# Editing a minibinder against a DUF503 protein

The target is a DUF503 domain-containing protein from Jeotgalibaca.

Target sequence: MAFVTVEISMRLFDSFSLKDKRSIVKSILKKMHNRYNASLAEVGFQEMINQSQLAVAVASQSKLIAQQTVEMIIRDMENLYEVEIYDLSYD

Starting binder sequence: MSEALREADAFHEEIREKLRAGEPSSEELIRYLQQMLHLALMLAGAIRRIEEEARRGGGGAEAEIEQARRLRRDLEKVLAEYERAAA

Predicted structure:
């Protein structure tokens, strides 16, 4: 049993107000939790309209599976949302 | 800040109770670990805000910095305790 954490910094291209930003982030957090049983929270840039920093944590049977899940989450974020991930910090 | 710590403590006590009451399945342990990770992430975000505010305050917030670091240590203790119980 193991877990992996990552901090993800991103730009949000389709956000035009703090209300929009919070709605987009909430949607990301809920969708990734539902799809992957992952824990996510906004941990930085909370008051910025067009940026967000998310922490992602995945618990699984093994470190390899947890890492693979984080990679899938990152791909889905970029594919499903108008965001640019510009920094990843593991640990 | 105090609210986030109280939530972490409440979830920690809930996990301890479930571990004492029986031997949960591997799936249950992963789910509990996942719940604790969620609280850890929320606390980490709050701690970062306090540390950033202290830096901007020019070093006059040493008590707040120490409190933030104690919260982080409590969080790490909770995660370590859960991992030990899941091993």
């Amino acid at each position: 049993m193991a877990f992996v954490t990552v901090e993800i910094s991103m730009r949000l291209f389709d956000s035009f107000s703090l209300k929009d930003k919070r709605s987009i982030v909430k949607s990301i957090l809920k969708k990734m939790h539902n799809r992957y049983n992952a824990s996510l929270a906004e941990v930085g840039f909370q008051e910025m309209i067009n940026q967000s920093q998310l922490a992602v944590a995945v618990a699984s049977q093994s470190k390899l599976i947890a890492q693979q899940t984080v990679e899938m989450i990152i791909r889905d974020m970029e594919n499903l949302y108008e965001v640019e991930i510009y920094d990843l910090s593991y640990d | 800040m105090s609210e986030a710590l109280r939530e972490a403590d409440a979830f920690h006590e809930e996990i301890r109770e479930k571990l004492r009451a029986g031997e949960p399945s591997s799936e249950e342990l992963i789910r509990y670990l996942q719940q604790m990770l969620h609280l850890a992430l929320m606390l980490a975000g709050a701690i970062r805000r306090i540390e950033e505010e202290a830096r901007r305050g020019g070093g006059g917030a040493e008590a707040e910095i120490e409190q933030a670091r104690r919260l982080r240590r409590d969080l790490e203790k909770v995660l370590a305790e859960y991992e030990r119980a899941a091993a």

Every structure and binding change below is a computed prediction for that variant, not a measurement.

1. Would L41→T make the binder worse or better at binding the target? Prediction: Worse. L41, on the binder's second helix, lies against target strand residues S39, L40, A55, V56 and A57. With threonine there, the complex can't be modelled reliably. A polar hydroxyl is probably a poor fit for this largely nonpolar patch, so L41 stays.

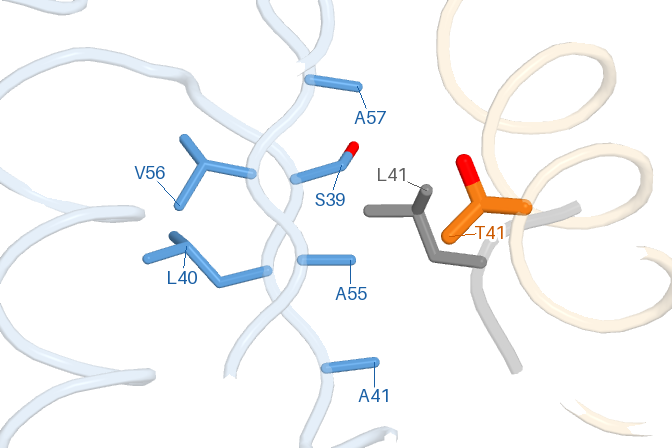
L41→T laid onto the earlier pose near target S39, L40 and A55 to A57, with the old side chain gray, the new one orange and target residues blue. Dashes in these pictures mark polar contacts in a single prediction; the discussion ignores those that don't recur across predictions.

2. What happens when the binder carries L37→P and R49→L? Prediction: Binding probably deteriorates. Binder L37 covers target F3, A57 and A59, while R49 only grazes target Q46. The mutant has no dependable placement and is dropped. Proline is the likelier culprit, since it removes a large hydrophobic side chain and tends to break helices.

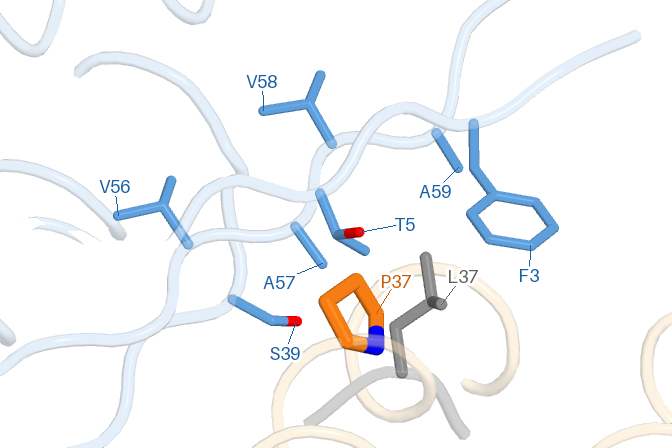
L37→P laid onto the earlier pose, beside target F3, A57 and A59.

3. Do Q34→N and R48→K compromise binding relative to the best design so far? Prediction: Yes, they do. Binder Q34 hydrogen-bonds to target S39 and the backbone of A57 and A59, and binder R48 bonds to target Q53. Asparagine keeps the amide but is one carbon shorter, so it may not reach that backbone. The mutant's position is too uncertain to check this, and neither edit is kept.

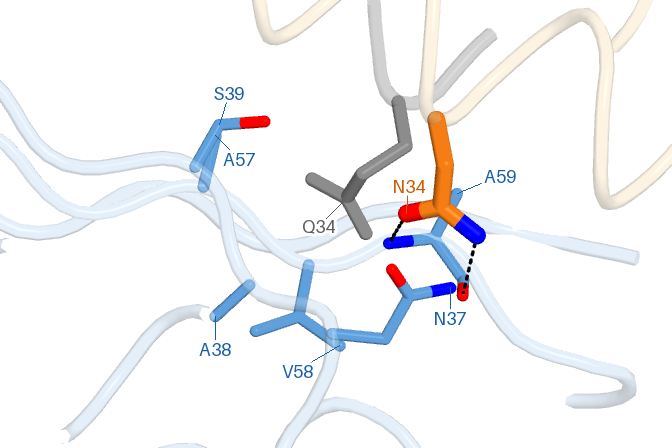
Q34→N near target S39, A57 and A59.

4. Should the mutant with A44→Y and E83→K be considered a downgrade? Prediction: No, an upgrade. Binder A44 makes no lasting contact, whereas tyrosine reaches target V43 and hydrogen-bonds to target E7. On the third helix, K83 rests against target F3 just as E83 did. The tyrosine is the more visible gain, though the charge reversal could also help. Both edits carry forward.

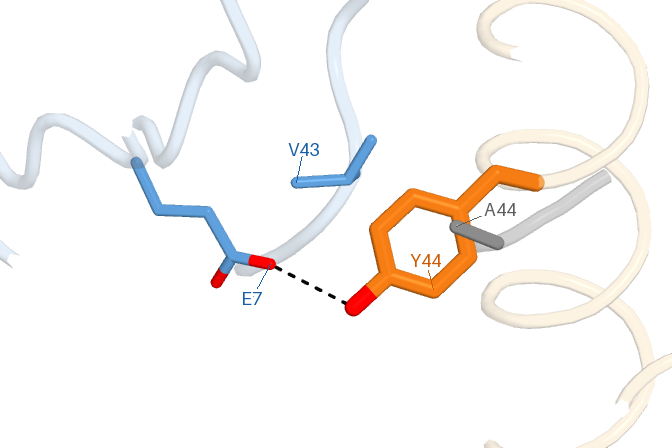
A44→Y with target E7 and V43.

5. Does L37→I reduce affinity for the target? Prediction: Yes, affinity seems to fall sharply. Leucine's fit over target F3, A57 and A59 gives way to a complex that can't be placed with any certainty. Isoleucine is the same size and similarly hydrophobic, but it branches next to the backbone. This site seems to care about shape, and L37 stays.

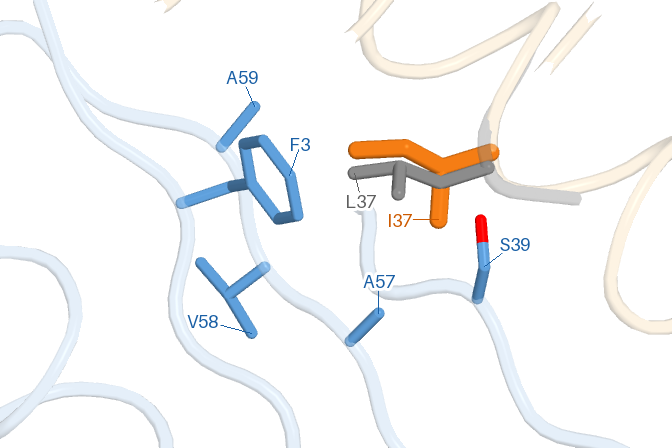
L37→I beside target F3, A57 and A59.

6. Does the mutant with I30→Y and R49→S bind more or less tightly than the best design so far? Prediction: Much less tightly. Binder I30 nestles among target M1, A59, S60 and Q61, while R49 is peripheral. No trustworthy arrangement emerges, and both edits are dropped. Tyrosine may be too bulky here, although R49 has only been changed in losing pairs and can't be cleared.

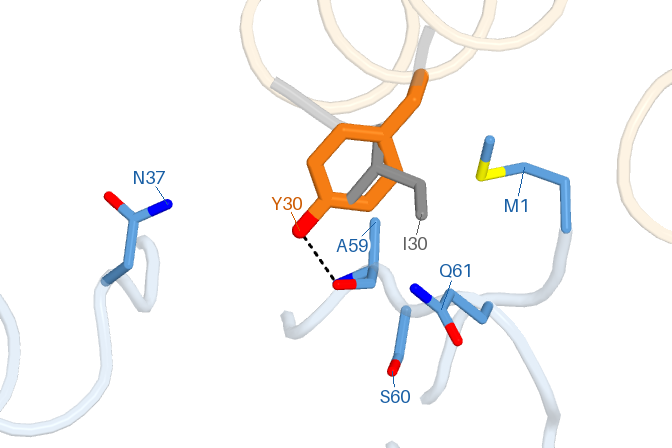
I30→Y among target M1, A59, S60 and Q61.

7. Would L33→M, L41→V, M42→F and R48→K together make binding worse or better? Prediction: Better. M33 keeps target M1 and F3 but lets go of A59. V41 keeps target S39 and L40, trading A55 to A57 for A41. F42 loses methionine's faint touch on target A41, and K48 stays against target V43 without arginine's hydrogen bond to its backbone. Meanwhile binder H38 begins touching and hydrogen-bonding to target S39, as Q34 gives up a backbone bond there.

All four edits carry forward, with no way to single one out. Valine is shaped much like threonine, which suggests that mutant 1 suffered from polarity more than size. The presence of K48 here also points to N34 as the trouble in mutant 3.

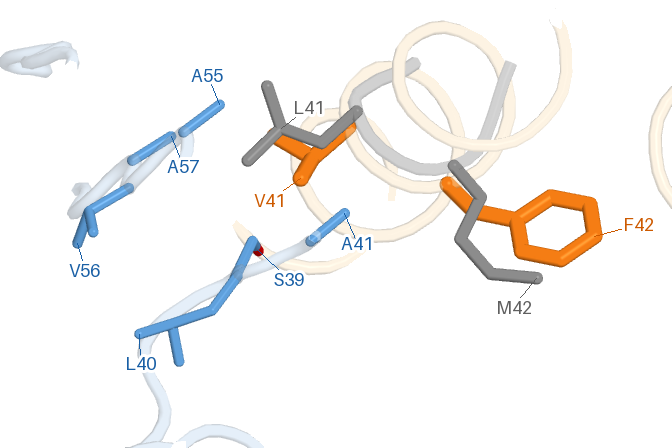
L41→V and M42→F near target S39 to A41 and A55 to A57.

8. What happens with A4→S, Q34→S, H38→F and A54→G? Prediction: Binding probably deteriorates a great deal. Binder positions 4 and 54 stay clear of the target. S34 only brushes target S39 and A59, losing glutamine's hydrogen bonds. F38 keeps a backbone bond to target S39 but lacks histidine's other bond there and its contact with target H33. Binder I30 also slips off target S60. The lost polar network is a plausible cause, and none of the edits is kept.

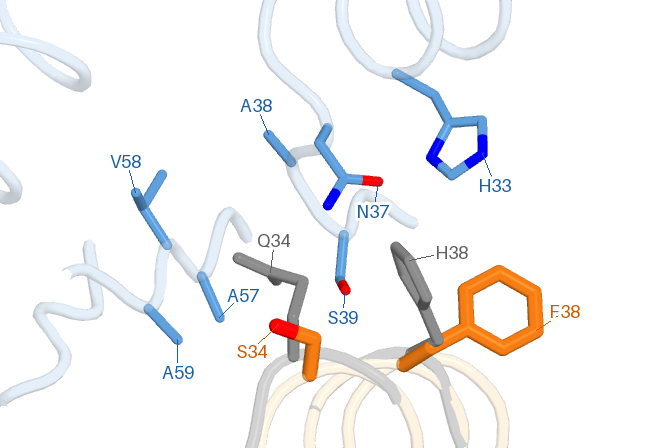
Q34→S and H38→F near target H33, S39, A57 and A59.

9. Do M33→L and Y44→A compromise binding relative to the best design so far? Prediction: Yes, they do. Both restore starting residues. L33 regains target A59, but A44 merely skims target V43, where tyrosine lay against E7, V43 and A55 and hydrogen-bonded to E7. Binder H38 also loosens its hold on target S39. Losing the tyrosine probably matters most, though it isn't tested alone. M33 and Y44 stay.

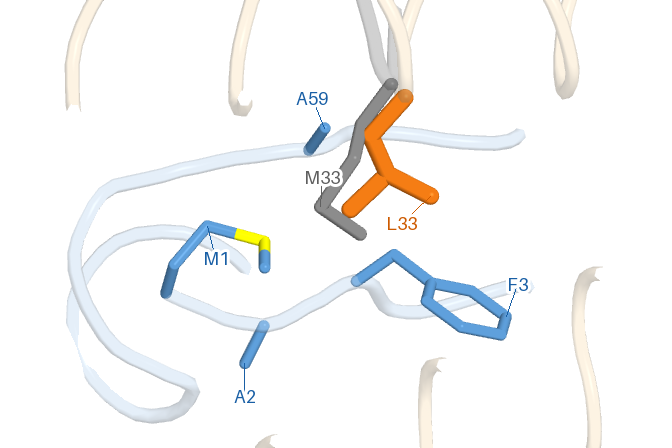
M33→L beside target M1, F3 and A59.

10. Is the Q34→L mutant a downgrade? Prediction: Yes, a large one. Leucine makes only glancing contact with target N37, S39 and A59, and its side chain can't hydrogen-bond. Nearby, binder L29 leaves target M1, and I30 leaves target S60 and Q61. This single edit isolates the value of Q34, whose amide seems to anchor this part of the helix to the target's backbone. Glutamine stays.

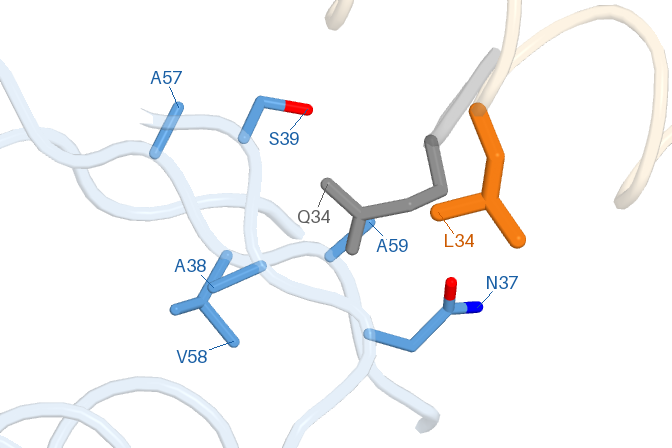
Q34→L near target N37, S39, A57 and A59.

11. Do Q34→K and Y44→F reduce affinity? Prediction: Yes, affinity seems to drop steeply. The mutant finds no convincing position on the target and is discarded. Lysine is long enough, but its side chain can only donate hydrogen bonds, whereas glutamine's can also accept them. Phenylalanine lacks the hydroxyl that suits target E7. Either could contribute, though every mutant that replaces Q34 has fared worse.

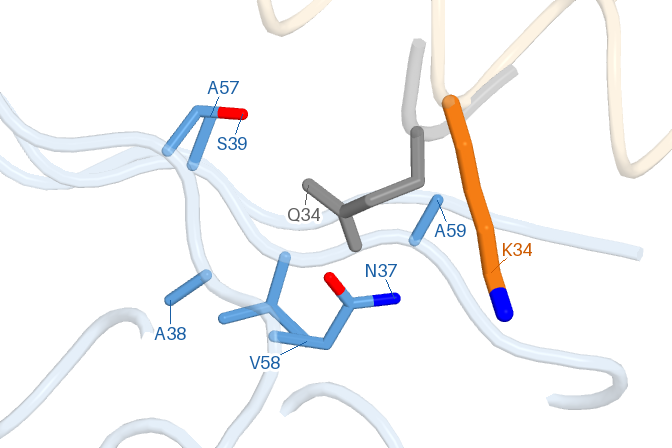
Q34→K near target S39, A57 and A59.

12. Does the V78→T mutant bind more or less tightly than the best design so far? Prediction: More tightly. Position 78 is on the binder's third helix, and neither residue stays in contact with the target. The contacts don't explain the gain, but T78 carries forward.

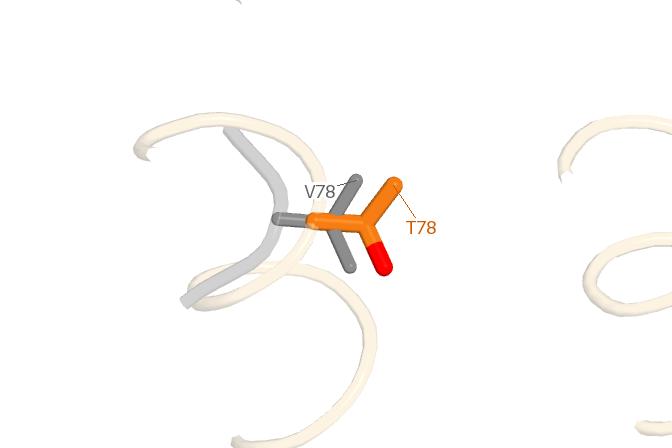
V78→T, with no target residue close enough to draw.

13. Would L29→G and R72→Q make binding worse or better? Prediction: Better. Glycine gives up most of leucine's contact with target M1, and position 72 is away from the interface. On the third helix, Y82 now meets target M1 as A86 leaves it, and K83 forms a salt bridge with target D91. Removing the leucine may let that helix settle differently, though the two edits aren't separated. Both carry forward.

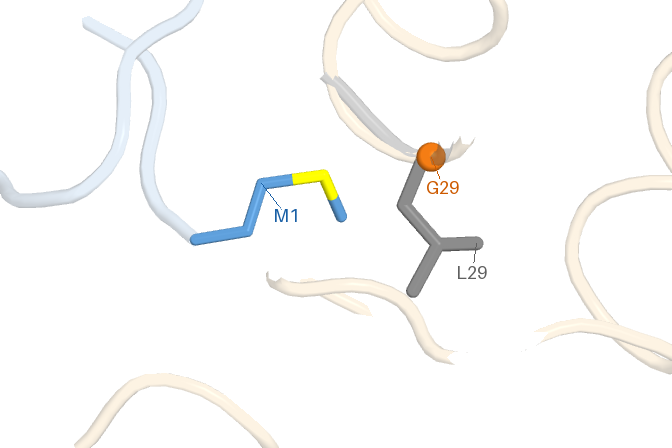
L29→G beside target M1.

14. What happens with H12→F and G22→S? Prediction: Binding probably stays about level. Position 12 is on the binder's first helix and position 22 is in the following loop. Neither engages the target before or after, which fits the result. The best design so far is unchanged.

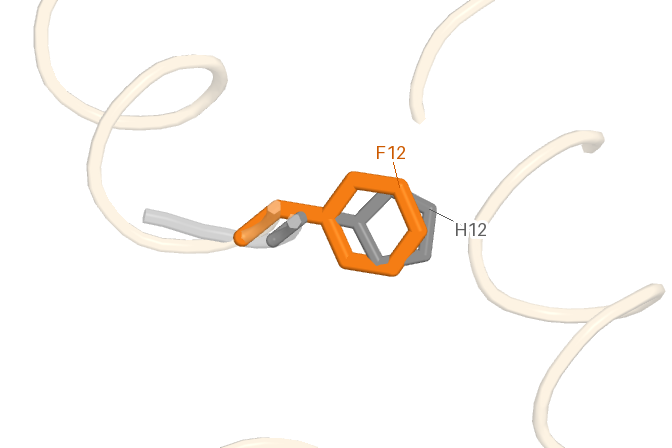
H12→F, with no target residue close enough to draw.

15. Does A21→E compromise binding? Prediction: Yes, it does. Neither residue at this first-helix position holds on to the target. Yet binder L37 loses target V58 and the salt bridge from K83 to target D91 disappears, while binder A86 returns to target M1. The effect looks indirect, and its cause is unclear. A21 stays.

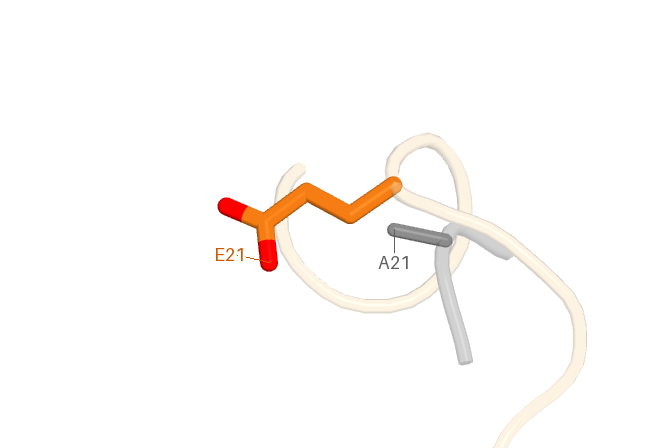
A21→E with the old binder laid onto the new pose and no target residue close enough to draw.

16. Should the A4→S mutant be considered a downgrade? Prediction: No, essentially a lateral move. Both residues sit on the first helix, away from the target, and A4 is retained. This suggests that the loss in mutant 8 came from its other edits.

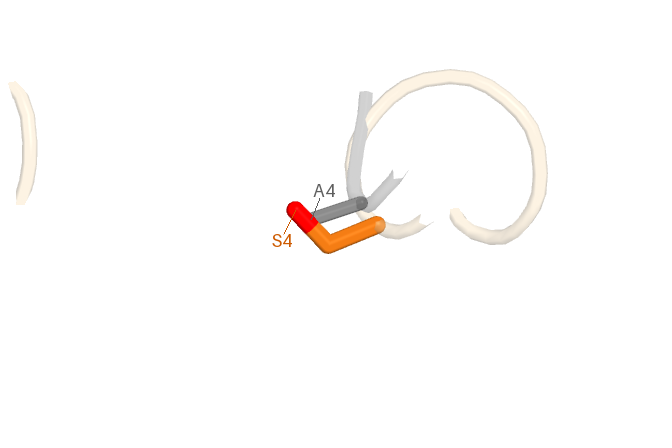
A4→S, with no target residue close enough to draw.

The best design overall is mutant 13, which carries L29→G, L33→M, L41→V, M42→F, A44→Y, R48→K, R72→Q, V78→T and E83→K. It is predicted to bind far better than the start, with a confidently modelled interface.

Final binder sequence: MSEALREADAFHEEIREKLRAGEPSSEEGIRYMQQMLHLAVFLYGAIKRIEEEARRGGGGAEAEIEQARRLQRDLEKTLAEYKRAAA

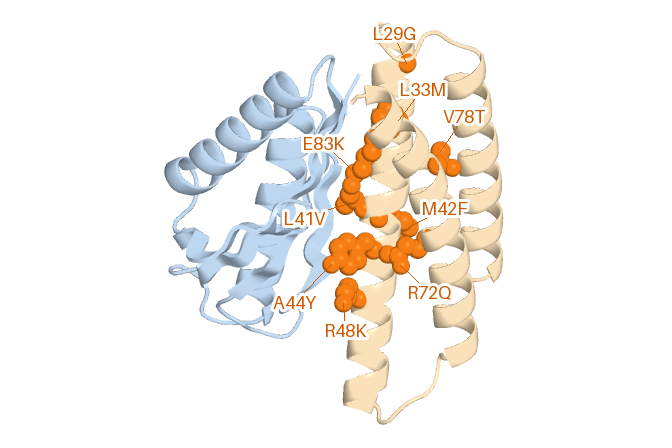
The final complex, with the target pale blue, the binder pale orange and side chains that differ from the start as orange spheres.

So what does this target want? The predictions favor a helix laid along its strands, anchored by glutamine at binder position 34 bonding to target S39 and the backbone of A57 and A59. Around that, they favor aliphatic side chains: I30 by target M1 and A59 to Q61, L37 over target F3 and A57 to A59, and valine or leucine at 41 by target S39 and L40.

With less direct evidence, they favor H38 by target S39 and Y44 reaching target E7 and V43. The third helix adds support, with L79 and K83 on target F3, Y82 on target M1, and K83 paired with target D91.

The predictions argue against replacing Q34, putting isoleucine or proline at 37, or making 41 polar, and more tentatively against a bulky ring at 30 or alanine at 44. Positions outside the interface deserve care too, since V78→T and A21→E move predicted binding in opposite directions without a steady target contact of their own.